A minibinder against a phage PEGA domain-containing protein

The target is a PEGA domain-containing protein from an uncultured Caudovirales phage: MKEHLITVDVYAHWVDHCPRYRVYVDNDLLTERDFIWQPREVYICENILVTLAPGTHTVTIEQVSAHGKIEAKNITVDGVASATEFTITE

The starting binder has 92 residues: MSILERLKMFPFFILLIRGEGEPPIAITVNRGIKIKHLNELKEYEEPVKVNGKIYYLEVEALSEEEAKKIVEIAKEIVKKFPDLKNLKEILQ

Predicted complex (target, then binder):
Amino acid sequence: MKEHLITVDVYAHWVDHCPRYRVYVDNDLLTERDFIWQPREVYICENILVTLAPGTHTVTIEQVSAHGKIEAKNITVDGVASATEFTITE
Amino acid sequence: MSILERLKMFPFFILLIRGEGEPPIAITVNRGIKIKHLNELKEYEEPVKVNGKIYYLEVEALSEEEAKKIVEIAKEIVKKFPDLKNLKEILQ
Repeated sequence: MKEHLITVDVYAHWVDHCPRYRVYVDNDLLTERDFIWQPREVYICENILVTLAPGTHTVTIEQVSAHGKIEAKNITVDGVASATEFTITE
Repeated sequence: MSILERLKMFPFFILLIRGEGEPPIAITVNRGIKIKHLNELKEYEEPVKVNGKIYYLEVEALSEEEAKKIVEIAKEIVKKFPDLKNLKEILQ
């Protein structure tokens, strides 16, 4: 198992109530926060250093509040553009 | 030991760095820890002023002692990289 860096840009659109989101790798909850930033902010850059075995993994950004809209963009794994599902070979 | 190597010695934390006029940057380290309840994490927050600019350093960790240690390391990060856009260079 080795350390890997996952990055994702998290955007939100909301008016009255800020949304809350979680980030999972596979079924492991890694981080959770309220997106409190208004239009003056464009995104939060999530940098996740996680230990992963070789094989197929999934990174998930889940909105856990009814208000607002969370969008995840620009996922990378070890600096390489990635989909939500990715494979670790070593 | 580099700043990143010192951060990697902790088994788990969530660090948020906020500066005025910049997007916030979050750094999460998980070295195989299964977190059952995020509300059981210990939180510590401290502001720091660097060249007239205020940063807020917020940490959640497995213990308050660890959270305080991570905040001290985060102070070194903002002093070294006052433009948070360049912080990605040390993580990759």

The site centers on an exposed strand edge of the target. The binder's second strand lies alongside it, with Ala26, Thr28 and Asn30 making backbone hydrogen bonds to the target's Cys45, Asn47, Leu49 and Thr51. On one flank, binder Leu16, Arg18 and Pro24 gather around target Trp37, while binder Ile14, Lys34 and Leu38 meet the target segment from Asp28 to Glu32. On the other, binder Leu91 rests against target Leu5 and Asn47, and binder Lys8 and Arg31 form salt bridges with target Glu3.

All structures and binding effects described here are computed predictions, not measurements. Every swap is in the binder, and each mutant is compared with the parent sequence, meaning the best design up to that point.

1. Pro24→Asn + Gln92→Val is disfavored by the calculation. Asn24 keeps the proline's contacts with target Trp37 and Ile44 and adds a backbone hydrogen bond to target Tyr43, while Val92 largely lets go of target Leu5. The extra bond may not repay the loss of a rigid, nonpolar ring, though either swap could be responsible.

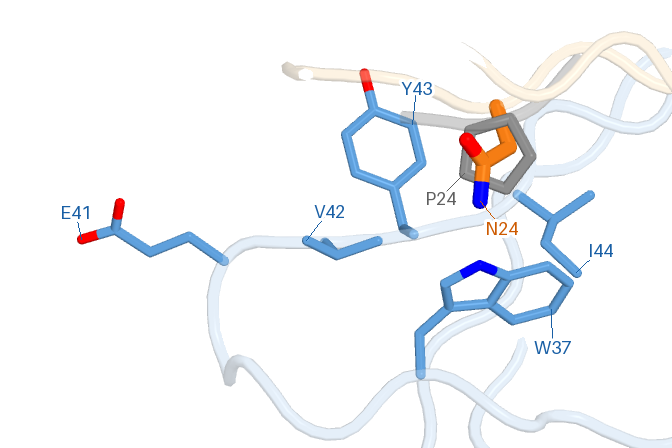
Pro24→Asn near target Trp37, Tyr43 and Ile44, with the old side chain in gray, the new one in orange and target residues in blue. Here and below, any dashes link polar atoms that lie close in one sampled model; some don't hold up in repeat predictions, and the text doesn't count them.

2. With Ile14→Ser + Ile25→Val + Asn30→Ser, predicted affinity decreases. Ser14 trades packing against target Thr31 for a hydrogen bond to target Arg33, and Ser30 loses the backbone bond to target Thr51. Val25 moves closer to target Cys45, but the binder shifts and both salt bridges to target Glu3 break.

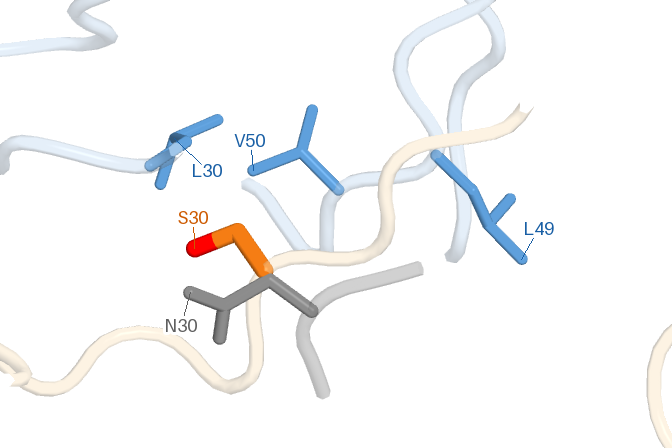
Asn30→Ser beside target Leu30, Leu49 and Val50.

3. Phe12→Leu + Thr28→Ile + Leu38→Asn leaves predicted binding about the same. Ile28 does what the threonine did, touching target Leu30 and Ile48 and keeping its backbone bonds. Leu12 gives up a marginal contact, and Asn38 leaves target Leu29 and Glu32. Either those contacts matter little or a new salt bridge from binder Lys88 to target Asp9 compensates.

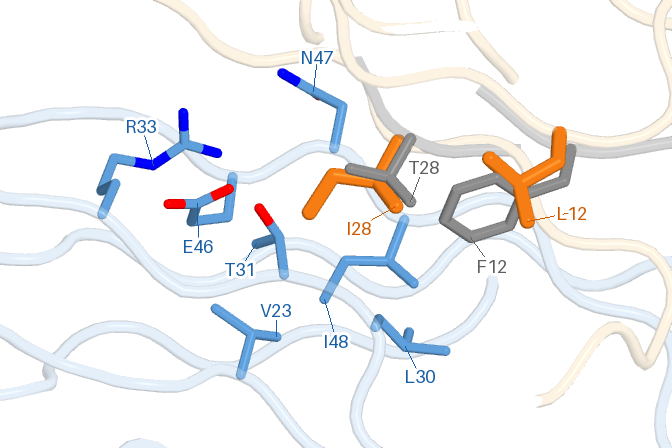
Thr28→Ile and Phe12→Leu, with target Leu30, Thr31, Glu46 and Ile48.

4. Leu4→Tyr + Ile27→Lys + Glu60→Val + Leu91→Lys is strongly disfavored by the calculation. The binder can no longer be placed reliably, so there are no new contacts to interpret. Plausible causes include putting a charge where Leu91 covered target Leu5, and another at position 27 in the pairing strand.

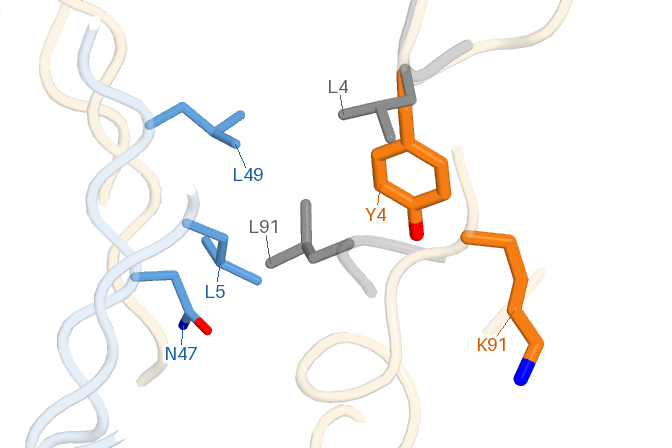
Leu91→Lys and Leu4→Tyr, with the mutant laid onto the parent's pose near target Leu5, Asn47 and Leu49.

5. The modelled interface deteriorates with Ile14→Thr + Leu16→Met + Thr28→Asn + Lys34→Glu. Thr14 only grazes target Thr31, and Asn28 exchanges contact with target Leu30 for a hydrogen bond to target Glu46. Met16 stays on target Trp37 and also reaches Arg33. Glu34 loses the salt bridge to target Asp28, as expected when a base becomes an acid. Both poorer packing and the lost charge pair may contribute.

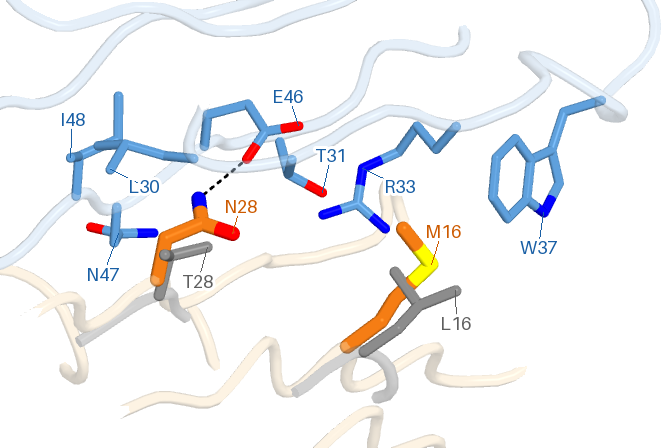
Thr28→Asn and Leu16→Met, with target Leu30, Arg33, Trp37 and Glu46.

6. For Phe12→Val + Ile14→Leu + Glu22→Ser, predicted binding is weaker. Leu14 still meets target Thr31, Val12 loses only a glancing touch on target Leu30, and position 22 makes no lasting contact either way. These small differences do not explain the result.

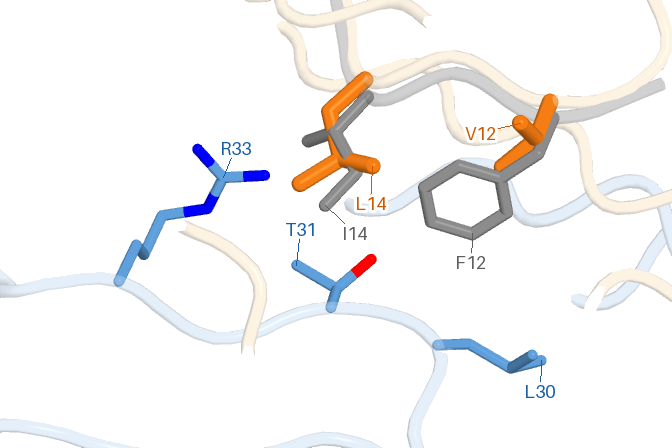
Ile14→Leu and Phe12→Val near target Leu30, Thr31 and Arg33.

7. Ile25→Val + Val29→Tyr is favored by the calculation and becomes the parent sequence. Val25, like the isoleucine, only brushes target Cys45 and Asn47. Tyr29 takes over the contact with target Leu49, and its broad ring may cover that leucine better, though the swaps are not tested separately. The gain comes despite binder Arg31 parting from target Glu3 and binder Gln92 from target Leu5.

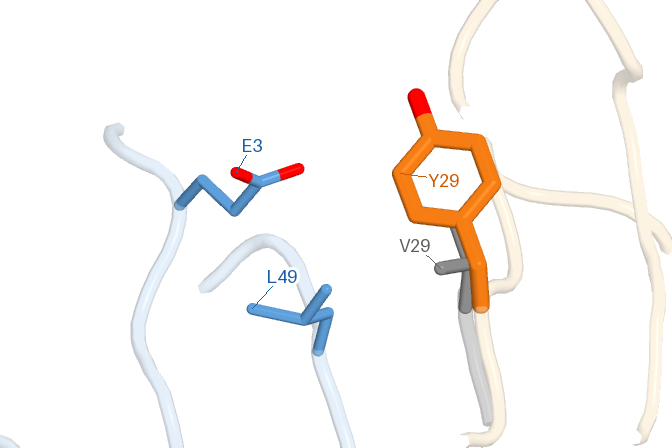
Val29→Tyr beside target Glu3 and Leu49.

8. Predicted affinity decreases sharply with Ile14→Thr + Ala26→Ser + Tyr29→Val + Leu87→Ile. Ser26 adds hydrogen bonds to target Glu46 and Asn47, but Thr14 again has little hold on target Thr31, and the ring over target Leu49 is gone. Position 87 remains out of contact. The binder shifts, pulling its Lys8 off target Glu3 and its Arg18 off target Trp37, so the added bonds accompany a poorer overall fit.

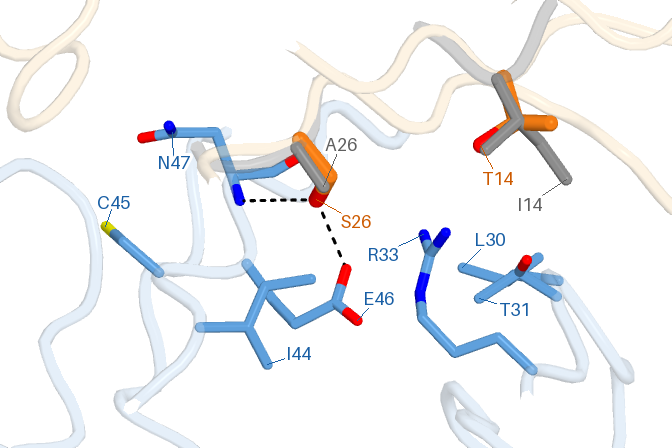
Ala26→Ser and Ile14→Thr, with target Thr31, Arg33, Glu46 and Asn47.

9. Thr28→Ile + Gln92→Arg makes no appreciable difference to predicted affinity. Ile28 again preserves the contacts with target Leu30 and Ile48, suggesting that the threonine's branched shape matters more than its hydroxyl. Arg92 finds no partner, and binder Arg18 slips off target Trp37 without an evident net cost. The parent sequence is retained.

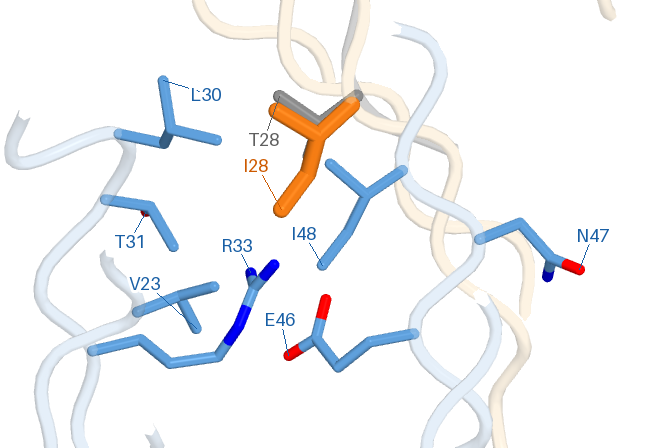
Thr28→Ile among target Leu30, Thr31, Glu46, Asn47 and Ile48.

10. With His37→Ser + Glu43→Lys + Ile54→Thr, the modelled interface improves, and all three swaps are carried forward. None of these positions makes lasting contact with the target before or after, so the contacts offer no explanation. An effect on the binder's own fold or overall charge is possible.

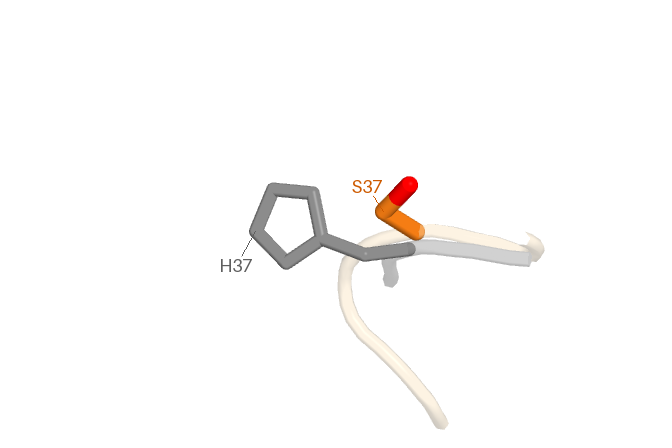
His37→Ser, with no target residue near enough to be drawn.

11. Lys34→Arg + Leu91→Asn gives much weaker predicted binding. Arg34 keeps the salt bridge to target Asp28, though it packs less closely. Asn91 abandons target Leu5 and Asn47, and new contacts from binder Leu87 to target Asn47 and Leu49 do not make up the difference. Losing the nonpolar side chain at position 91 seems the likelier cause.

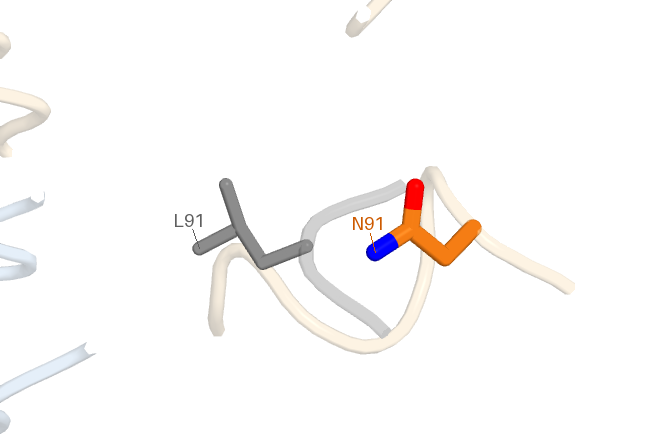
Leu91→Asn, with the old binder laid onto the new pose and no target residue near enough to be drawn.

12. The modelled interface deteriorates badly with Arg18→Glu + Pro23→Ile + Ala26→Arg + Leu38→Glu. Glu18 hydrogen-bonds to target Trp37, Ile23 stays against target Tyr43, and Glu38 loses the leucine's contacts. Arg26 gains a salt bridge to target Glu46 but brings its positive charge close to target Arg33. The binder moves, lifting its Ile14 and Thr28 off their packing partners, perhaps because arginine does not fit where alanine did.

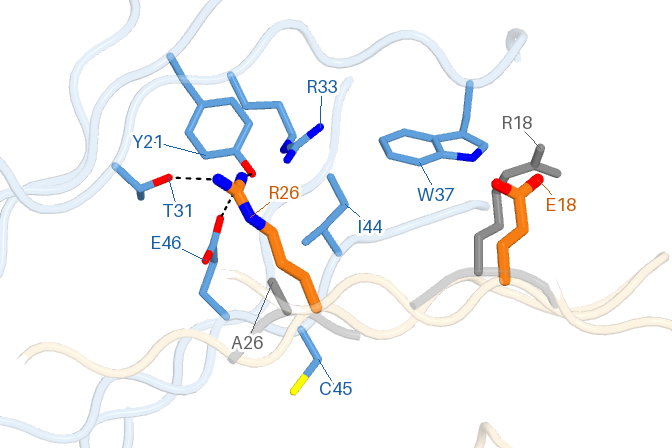
Ala26→Arg and Arg18→Glu, with target Thr31, Arg33, Trp37 and Glu46.

13. Arg18→Trp + Ile27→Ser + Asn30→Val is heavily disfavored by the calculation. Trp18 still meets target Trp37, Val30 retains its contacts with target Leu30 and Leu49, and Ser27 remains only lightly against target Asn47. Binder Thr28 does lose target Ile48, but the contacts hardly account for so large a drop. Ile27 may help support the pairing strand within the binder.

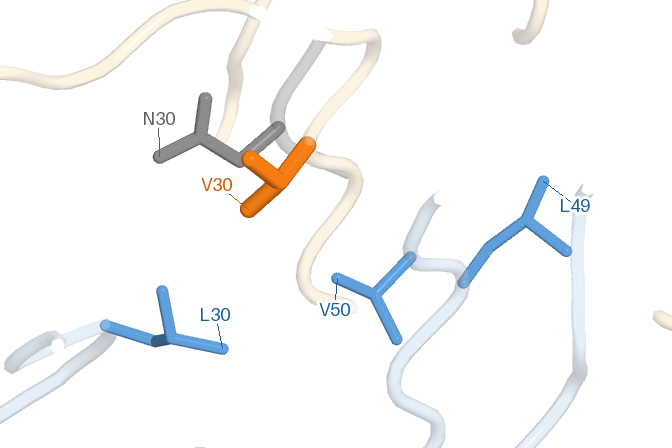
Asn30→Val beside target Leu30, Leu49 and Val50.

14. For Leu16→Ile + Pro23→Glu + Ala26→Gln + Ile27→Val, predicted affinity decreases steeply. Contacts actually multiply: Ile16 adds target Arg33, Glu23 adds target Val42, and Gln26 reaches target Arg33 and Ile44, while Val27 changes little. Binder Glu58 and Glu60 also pair with target Arg33, although binder Arg18 leaves target Trp37. As with serine and arginine, a more polar, larger residue at position 26 accompanies a large loss, suggesting that alanine suits this spot.

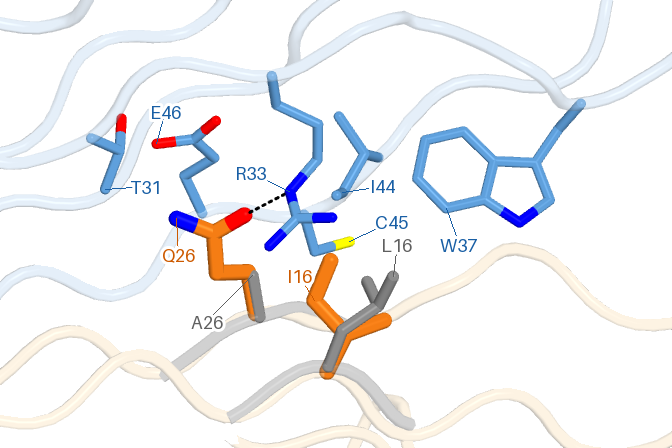
Ala26→Gln and Leu16→Ile, with target Arg33, Trp37, Ile44 and Glu46.

15. Predicted binding is far weaker with Lys8→Ala + Leu16→Asp + Leu38→Tyr + Leu91→Arg. Ala8 cannot form the salt bridge to target Glu3, Asp16 turns from target Trp37 to Arg33, and Arg91 keeps target Leu5 but loses Asn47. Tyr38 adds hydrogen bonds to the backbone of target Leu29 and Leu30. However, binder Asn30 loses its backbone bond and binder Lys34 its salt bridge, so the damage appears widely spread.

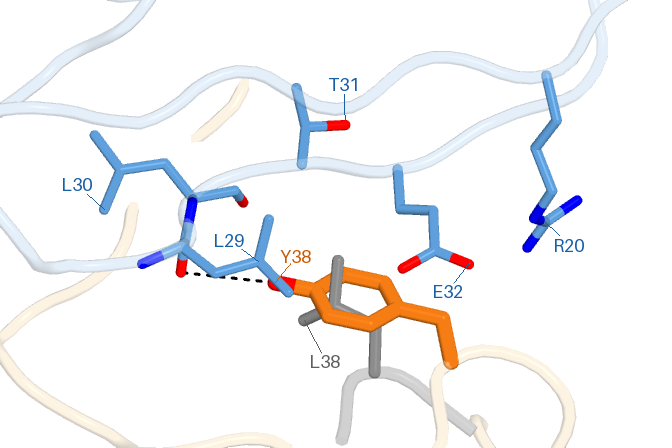
Leu38→Tyr beside target Arg20, Leu29, Leu30, Thr31 and Glu32.

16. Thr28→Val + Tyr29→Val + Asn30→Ala lowers predicted affinity. The backbone pairing survives, Val28 moves from target Leu30 to Thr31, and Ala30 keeps the asparagine's contacts. Val29 still touches target Leu49, and binder Arg31 regains target Glu3. The decline fits a preference for tyrosine at position 29, although the neighboring swaps may share in it.

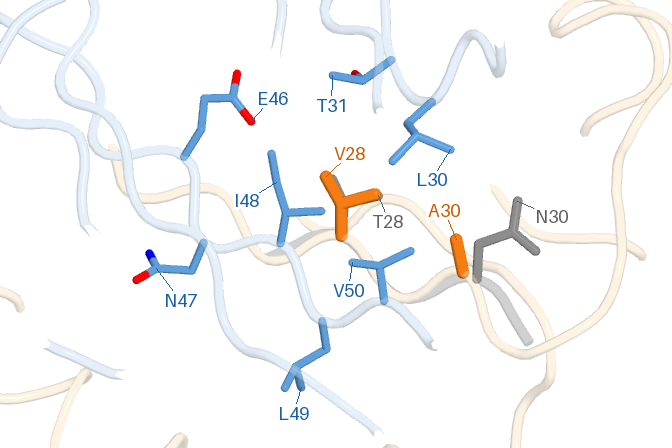
Thr28→Val and Asn30→Ala, with target Leu30, Thr31, Ile48 and Leu49.

17. Predicted affinity increases with Phe12→Tyr + Arg31→Lys + Glu60→Tyr + Glu66→Asp, which becomes the parent sequence. Where phenylalanine only skimmed target Leu30, Tyr12 hydrogen-bonds to the backbone of target Leu29 and Leu30. Lys31 grazes target Thr51, and Tyr60 and Asp66 make no lasting contact. Binder Ile35 settles against target Leu29 as binder Leu38 withdraws. The added hydroxyl is the most visible explanation, though it is not isolated.

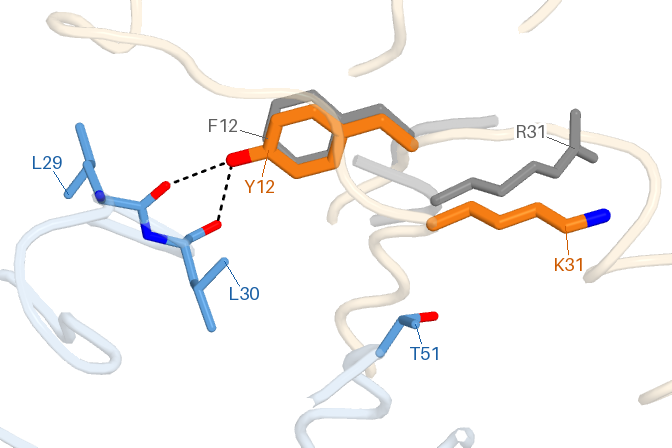
Phe12→Tyr and Arg31→Lys, with target Leu29, Leu30 and Thr51.

18. With Tyr12→His + Pro23→Tyr + Pro24→His, the modelled interface deteriorates. The shorter His12 loses the bonds to the target backbone, and Tyr23 moves from target Val42 to Tyr43. His24 hydrogen-bonds to target Trp37 and, through its backbone, to target Cys45, but gives up the proline's packing against target Val42 and Ile44. Binder Leu91 also leaves target Leu5. Both the missing hydroxyl and the reduced nonpolar contact could matter.

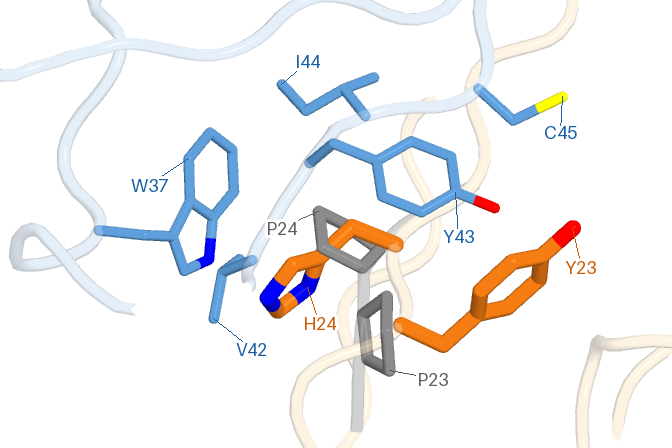
Pro24→His and Pro23→Tyr, with target Trp37, Val42, Tyr43 and Ile44.

19. Lys8→Leu + Ile27→Ser + Glu58→Tyr is strongly disfavored by the calculation. Leu8 loses the salt bridge to target Glu3, and Tyr58 loses a faint contact with target Arg33. Ser27 hydrogen-bonds to target Cys45 and Asn47, but the binder now docks differently. Removing a charge anchor and shrinking a strand residue may together unsettle the original arrangement.

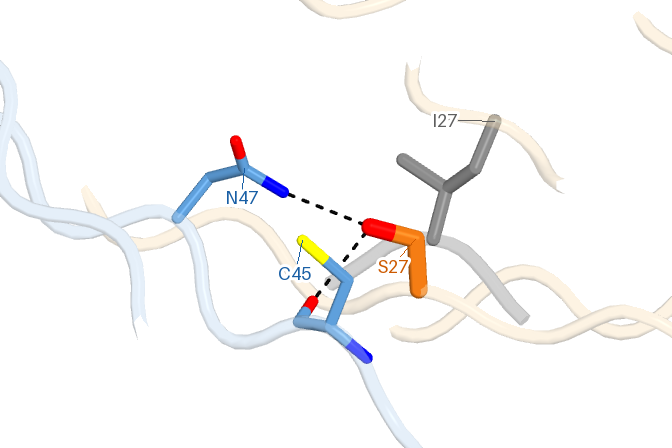
Ile27→Ser near target Cys45 and Asn47, with the old binder laid onto the new pose.

The best design overall is mutant 17, which carries Phe12→Tyr + Ile25→Val + Val29→Tyr + Arg31→Lys + His37→Ser + Glu43→Lys + Ile54→Thr + Glu60→Tyr + Glu66→Asp. Its predicted binding is far stronger than that of the starting binder, and its interface is modelled with confidence.

Its sequence is: MSILERLKMFPYFILLIRGEGEPPVAITYNKGIKIKSLNELKKYEEPVKVNGKTYYLEVYALSEEDAKKIVEIAKEIVKKFPDLKNLKEILQ

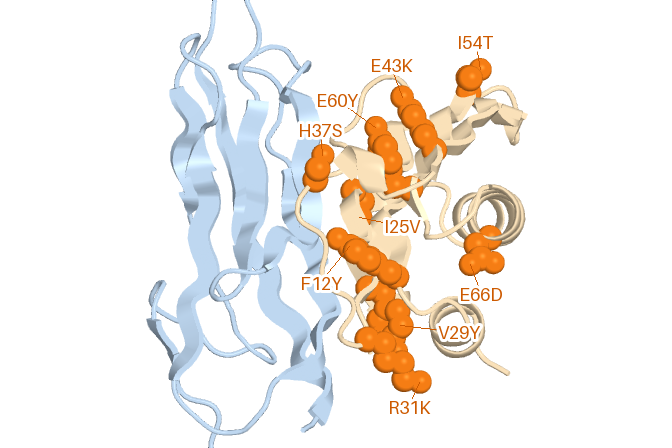
The final complex, with the target in pale blue, the binder in pale orange and side chains that differ from the start as orange spheres.

The predictions favor a binder that pairs a strand with target Cys45, Asn47 and Leu49 through the backbone of its positions 26, 28 and 30. Along that strand they favor a small alanine at 26, isoleucine at 27, and a branched threonine or isoleucine at 28 against target Leu30 and Ile48. Tyrosine suits position 29, where it covers target Leu49 and, in the final model, hydrogen-bonds to target Glu3.

Around the strand, the favored binder has nonpolar side chains at Ile14 for target Thr31, Leu16 and Pro24 for target Trp37, and Leu91 for target Leu5 and Asn47. Its Tyr12 offers a hydroxyl to the backbone of target Leu29 and Leu30, while Lys8 and Lys34 supply positive charges for target Glu3 and Asp28. The contacts of binder Leu38 and Gln92 appear dispensable.

The calculation argues against enlarging binder Ala26, replacing Ile27, making position 91 polar or charged, and removing the charge at Lys8. Because swaps always come in groups, these are patterns rather than isolated effects. The recurring one is that new hydrogen bonds or salt bridges do not rescue predicted affinity when they come at the expense of close packing or the binder's seating on the strand edge.